# Mutating a helical minibinder against a Streptomyces cupin

A histidine stands among alanines on one helix of the target, a cupin from Streptomyces. That helix, nearby loops and stretches of strand form the site for a 68-residue minibinder. No binder here has been made or assayed, and all structures and outcomes are computed.

Target sequence: MAGDGFLVPPGRSRGGERRFLGDPLRMLVEGADTGGAFTAVELVHERGFSTPWHVHRNEDEALYVLDGELVVICGEERWEAGPGGFVHLPRSVPHGLKVVSESARILALCVPSGFEHFARDVADLRIGEETAHQLADIAGKYGVQVLGPLPER

Starting binder: SEEEEEDKLFAKFIRETVEEAEKELEELDEEYGLSEEEKRILENDIKQLKKQLVFMVAFIYQLRELRR

Predicted starting complex, target first:
Amino acid sequence: MAGDGFLVPPGRSRGGERRFLGDPLRMLVEGADTGGAFTAVELVHERGFSTPWHVHRNEDEALYVLDGELVVICGEERWEAGPGGFVHLPRSVPHGLKVVSESARILALCVPSGFEHFARDVADLRIGEETAHQLADIAGKYGVQVLGPLPER
Amino acid sequence: SEEEEEDKLFAKFIRETVEEAEKELEELDEEYGLSEEEKRILENDIKQLKKQLVFMVAFIYQLRELRR
Repeated sequence: MAGDGFLVPPGRSRGGERRFLGDPLRMLVEGADTGGAFTAVELVHERGFSTPWHVHRNEDEALYVLDGELVVICGEERWEAGPGGFVHLPRSVPHGLKVVSESARILALCVPSGFEHFARDVADLRIGEETAHQLADIAGKYGVQVLGPLPER
Repeated sequence: SEEEEEDKLFAKFIRETVEEAEKELEELDEEYGLSEEEKRILENDIKQLKKQLVFMVAFIYQLRELRR
């Protein structure tokens, strides 16, 4: 029940396997577990994956690189982050990332919680067919605004 | 509706762009005999292209919402 501690074993996900934008997502901790304080997930992306340039209205995001190499663009900054790197992405600041290694495995934290609802709503979309309008609507519902392609800094 | 027609046009654009990229990959493979690793890399690149196109169209939709 909410409030108890627990272990999510390596390779396991709470609530079964999930996808986010077509890529594997492991749900680790939801708002229901933390009284709304934060959400934690693990994501795996392959070479060439890039988020759009985007901004969150409702939550701060933090990334911890478990494996691989990222380029992160945040505001006017450009960072290269490898294993052990920690990235703080405050709300209201435009940002995005891309994977420059063969793959990357990333722990993502969102404060406060809420990301899991966005991820759940987009999980059934087949990205790249007739889903762009749906993605835009869902992103807007959860306070995510797409600003265009990721800048080349 | 206008919205439905626009969705179809964007979907067609995305589909045709991805299909052209896939055709180019096939032609490269026929001409150069790509390794399995090279094919996997390029197929993944096409997958990422598709995602980027979807994100761009989502951006356009959100921009149009702001105009209202």

The binder meets the site mainly through its second helix, which carries every mutation below. Each trial is built on and compared with the working design, the best so far.

## 1. Lysine 50 to glutamate

Mutating lysine 50 to glutamate leaves predicted binding about the same. The lysine only grazes the target's Ile127, Gly128 and Glu129, and the glutamate brushes Ile127 and Gly128. Such light contact probably makes the charge unimportant. Lys50 stays.

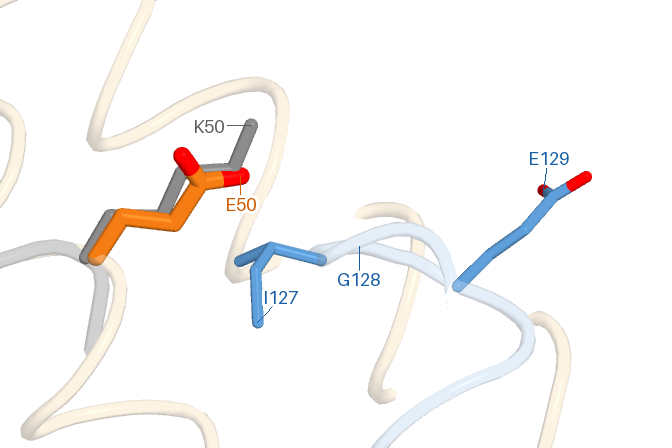
Lysine 50 (gray, old) to glutamate (orange, new), with the target's Ile127, Gly128 and Glu129 in blue. In every panel, a dashed line is a polar contact in that particular model; the text follows the consensus of the predictions, so the two can differ.

## 2. Phenylalanine 55 to glutamine

With phenylalanine 55 changed to glutamine, the binder is far less likely to bind, by the model. The ring rests against the target's Leu21, Thr51, Pro52 and Leu135, whereas the mutant cannot be placed reliably. A polar amide is presumably a poor filling for this largely nonpolar patch.

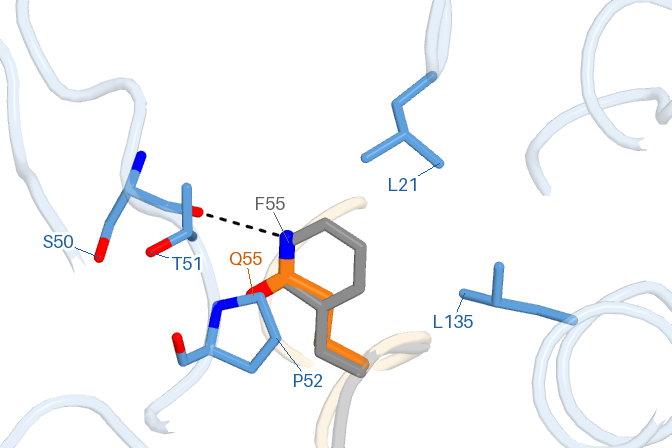
Phenylalanine 55 to glutamine, with the target's Leu21, Thr51, Pro52 and Leu135.

## 3. Glutamine 62 to leucine

Glutamine 62 to leucine ranks worse. The glutamine hydrogen-bonds to the target backbone at Ala136, Val144 and Val146, linking a helix and a strand. Leucine still leans on Val146, but its side chain cannot form these bonds, which likely explains the drop.

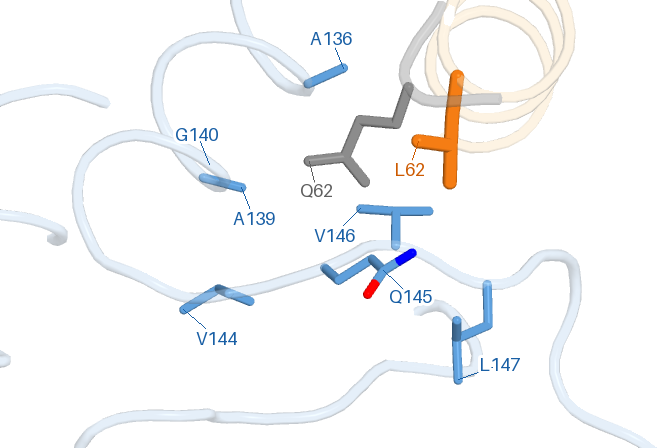
Glutamine 62 to leucine, with the target's Ala136, Val144 and Val146.

## 4. Glutamine 62 to tyrosine

Changing glutamine 62 to tyrosine is computed to be strongly unfavorable, and no dependable bound arrangement emerges. Tyrosine can hydrogen-bond, but its bulky ring may not fit where the slender glutamine reaches the target backbone. Gln62 stays.

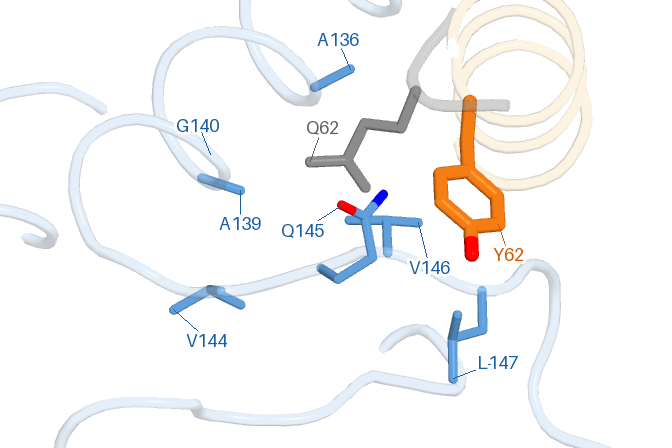
Glutamine 62 to tyrosine, with the target's Ala136, Val144 and Val146.

## 5. Positions 50, 57, 58 and 61

Together, lysine 50 to arginine, valine 57 to isoleucine, alanine 58 to glutamate and tyrosine 61 to tryptophan score far below the working design. The binder's placement becomes uncertain. The old residues at 57, 58 and 61 lie along the target helix from Ala132 to Ala136. Glu58 is a plausible culprit, since it puts a charge where alanine meets the target's Leu135 and Ala136, but no mutation is isolated.

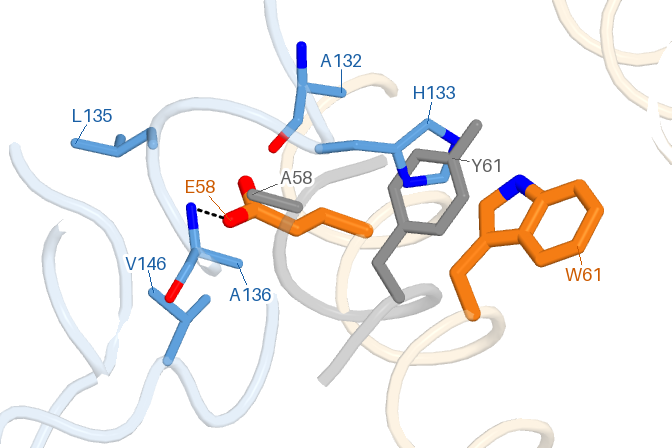
Alanine 58 to glutamate and tyrosine 61 to tryptophan, with the target's Ala132, His133, Leu135 and Ala136.

## 6. Positions 45, 51, 61 and 66

Aspartate 45 to glutamine, lysine 51 to tyrosine, tyrosine 61 to lysine and leucine 66 to threonine together rank level with the working design. Salt bridges to the target's Arg47 and Asp23 vanish, as does a hydrogen bond to its Leu21 backbone. The binder shifts: Tyr51 lies against the target's Phe49, Ser50 and Ile127, and Lys61 pairs with its Asp137. Thr66 makes no lasting contact. Gains may offset losses, and the set is not adopted.

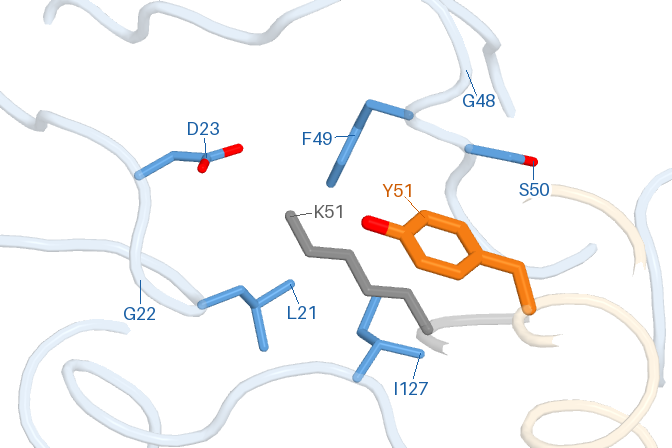
Lysine 51 to tyrosine, with the target's Leu21, Asp23, Phe49, Ser50 and Ile127.

## 7. Valine 54 to threonine

Valine 54 to threonine is predicted to improve binding. Valine sits against the target's Gly128 and Ala132. Threonine keeps the Ala132 contact, reaches Ile127 and hydrogen-bonds to the Gly128 backbone, while the binder's Ile14 also meets Gly128. A hydroxyl on a side chain of similar shape seems to suit this loop's exposed backbone. Thr54 joins the working design.

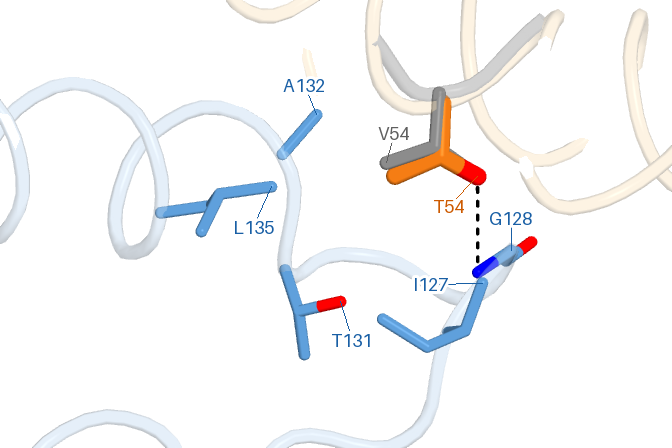
Valine 54 to threonine, with the target's Ile127, Gly128 and Ala132.

## 8. Alanine 58 to valine

Alanine 58 to valine scores above the working design. Valine retains alanine's contacts with the target's Leu135 and Ala136 and extends to Val146, probably filling spare nonpolar space. The binder's Asp7 gains a hydrogen bond to the target's His133 backbone, although Thr54 loses the target's Ala132 and Phe55 its Leu135. Val58 is carried forward.

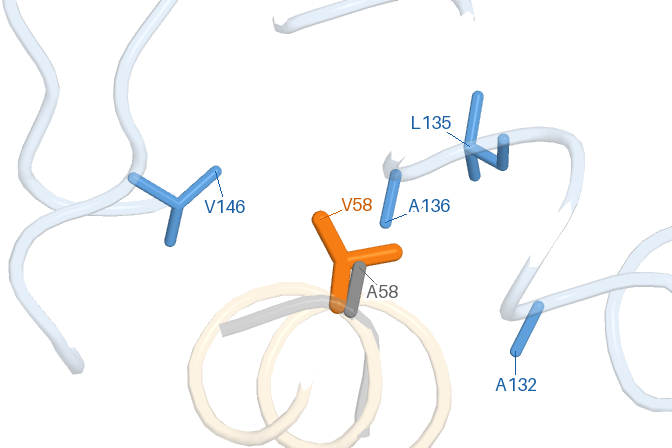
Alanine 58 to valine, with the target's Leu135, Ala136 and Val146.

## 9. Glutamine 62 to serine

Mutating glutamine 62 to serine makes binding less likely, by the model. The hydrogen bonds to the target backbone disappear, and serine merely skims the target's Gln145 and Val146. Polarity alone appears insufficient without glutamine's reach, and the mutation is dropped.

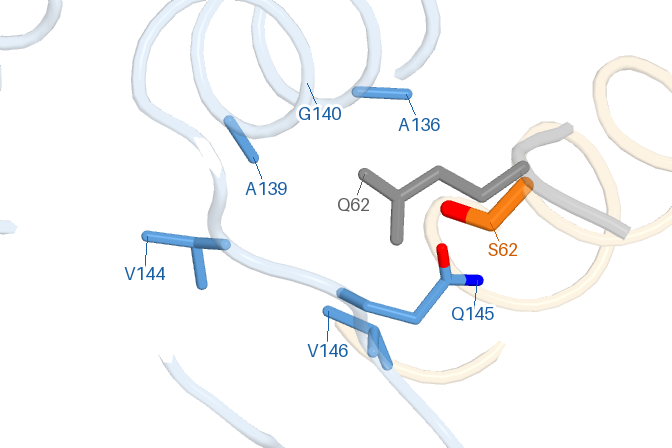
Glutamine 62 to serine, with the target's Ala136, Val144, Gln145 and Val146.

## 10. Phenylalanine 55 to tyrosine

Phenylalanine 55 to tyrosine ranks far worse. The ring keeps the target's Pro52, trades Leu21 for Thr51, Ile127 and Leu135, and hydrogen-bonds to the Ser50 backbone. Elsewhere, the binder's Glu3 loses the target's His133. These contacts do not readily explain so large a fall, though accommodating the hydroxyl may be costly. Phe55 stays.

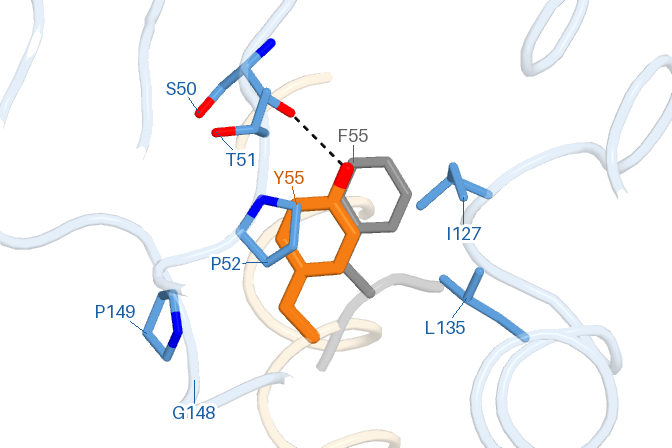
Phenylalanine 55 to tyrosine, with the target's Ser50, Thr51, Pro52, Ile127 and Leu135.

## 11. Lysine 47 to methionine

Lysine 47 to methionine is computed to be roughly neutral. A salt bridge with the target's Glu46 is lost, and methionine finds no stable partner. The ion pair seems to contribute little, as is common for exposed ones. The working design is unchanged.

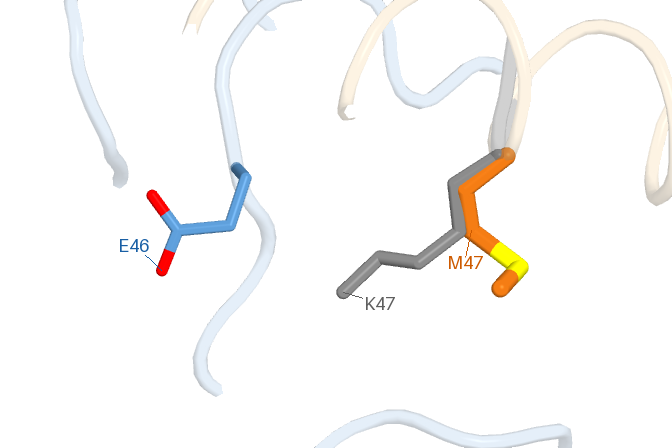
Lysine 47 to methionine, with the target's Glu46.

## 12. Positions 50, 54, 61 and 66

Lysine 50 to arginine, threonine 54 to valine, tyrosine 61 to glutamate and leucine 66 to glutamine together score on a par with the working design. Val54 gives up the hydrogen bond to the target's Gly128, while Arg50 gains one to its Ile127 backbone. Glu61 bonds to the target's His133 but loses tyrosine's contacts with Ala132 and Ala136. Gln66, like leucine, only brushes the target's Gln145. These exchanges may cancel, and none is kept.

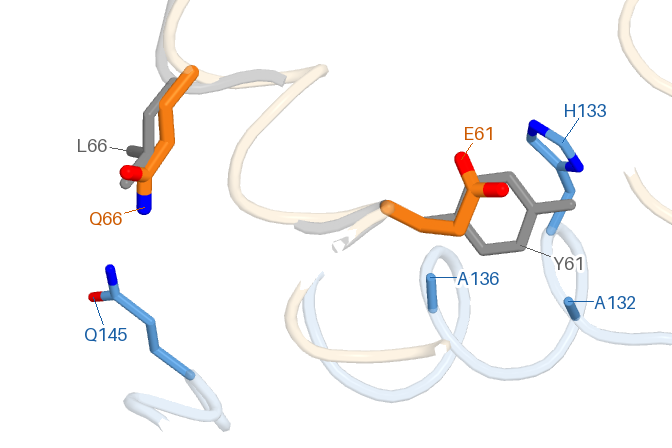
Tyrosine 61 to glutamate and leucine 66 to glutamine, with the target's Ala132, His133, Ala136 and Gln145.

## 13. Positions 50, 57, 61 and 66

Combining lysine 50 to arginine, valine 57 to tyrosine, tyrosine 61 to leucine and leucine 66 to glutamine is computed to be favorable. Tyr57 still meets the target's Ala132, and Leu61 covers its Ala132, His133 and Ala136 as tyrosine did. Gln66 now hydrogen-bonds to the target's Gln145. Arg50 stays against the target's Gly128, despite the like charge of nearby Arg126. A closer fit along the target helix could contribute, but credit belongs to the set, and all four mutations enter the working design.

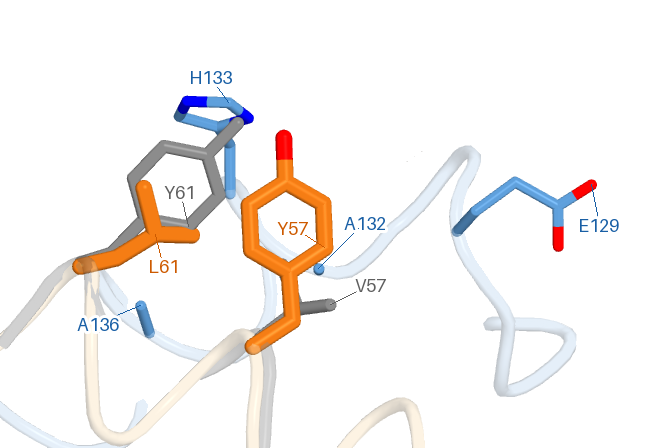
Tyrosine 61 to leucine and valine 57 to tyrosine, with the target's Ala132, His133 and Ala136.

## 14. Glutamine 62 to isoleucine

Glutamine 62 to isoleucine is predicted to impair binding. Nonpolar contact with the target's Val146 replaces the hydrogen bonds to its Val144 and Val146 backbone. The binder's Lys51 also loses its links to the target's Leu21 and Asp23. As with leucine, hydrophobic contact seems unable to replace the amide, so Gln62 stays.

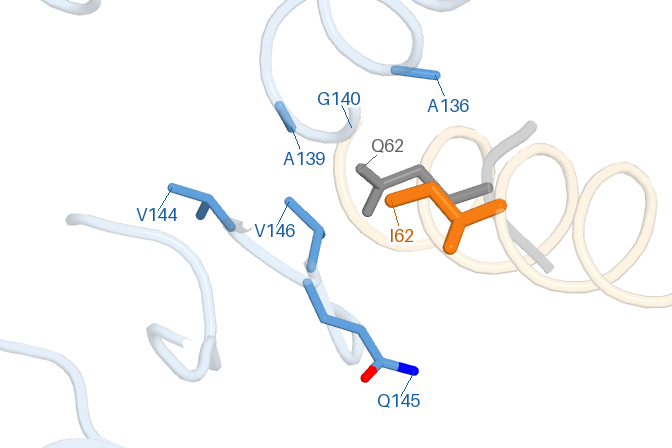
Glutamine 62 to isoleucine, with the target's Val144 and Val146.

## 15. Phenylalanine 59 to tyrosine

Phenylalanine 59 to tyrosine ranks about the same. Both rings lie along the target strand at Val146, Leu147 and Gly148. The hydroxyl appears to have room but gains no partner on the target. Phe59 is retained.

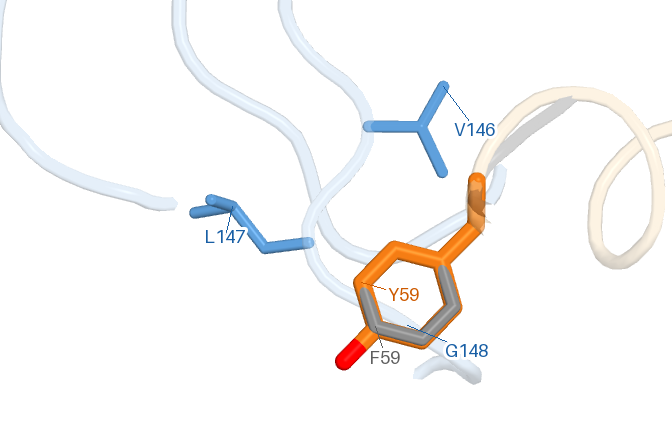
Phenylalanine 59 to tyrosine, with the target's Val146, Leu147 and Gly148.

## 16. Positions 43, 50, 61 and 66

Glutamate 43 to lysine, arginine 50 to tyrosine, leucine 61 to isoleucine and glutamine 66 to lysine together score far below the working design. Position 43 has no persistent target contact either way, and Ile61 touches the same residues as leucine. Tyr50 loses the target's Gly128, Lys66 loses the hydrogen bond to its Gln145, and the binder's Thr54 no longer nestles against its Gly128 and Ala132. These losses may add up, but no single mutation can be blamed. The set is discarded.

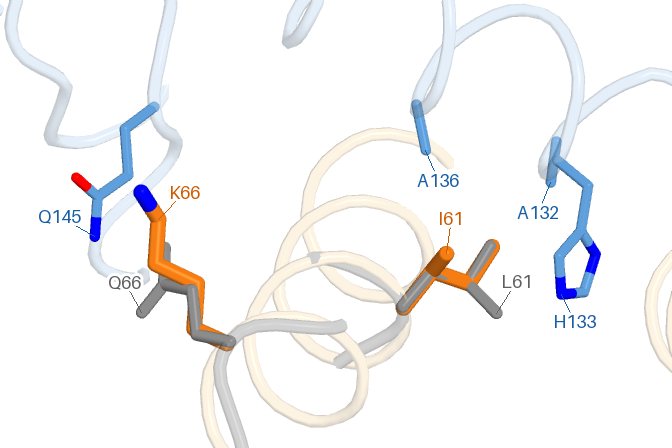
Leucine 61 to isoleucine and glutamine 66 to lysine, with the target's Ala132, His133, Ala136 and Gln145.

## The final design

The best design comes from trial 13. It carries Arg50, Thr54, Tyr57, Val58, Leu61 and Gln66, ranks far better than the start, and has a confidently predicted interface.

Final binder: SEEEEEDKLFAKFIRETVEEAEKELEELDEEYGLSEEEKRILENDIKQLRKQLTFMYVFILQLREQRR

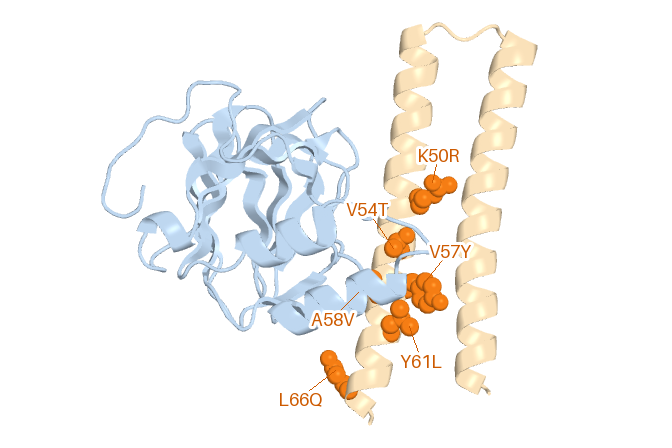
The final complex, with the target in pale blue, the binder in pale orange and side chains that differ from the start as orange spheres.

## What this target wants

The predictions favor phenylalanine at binder position 55, against the target's Leu21, Thr51, Pro52 and Leu135, and glutamine at 62, bonded to its Val144 and Val146 backbone. Between them, valine is preferred to alanine at 58, and threonine to valine at 54, beside the target's Gly128. Either phenylalanine or tyrosine serves at 59.

Tyr57 and Leu61 along the target helix, with Arg50 and Gln66, are supported only as a group. The salt bridge from binder position 47 appears dispensable.

The predictions argue against glutamine or tyrosine at 55, against leucine, isoleucine, serine or tyrosine at 62 and, more tentatively, against a charge at 58.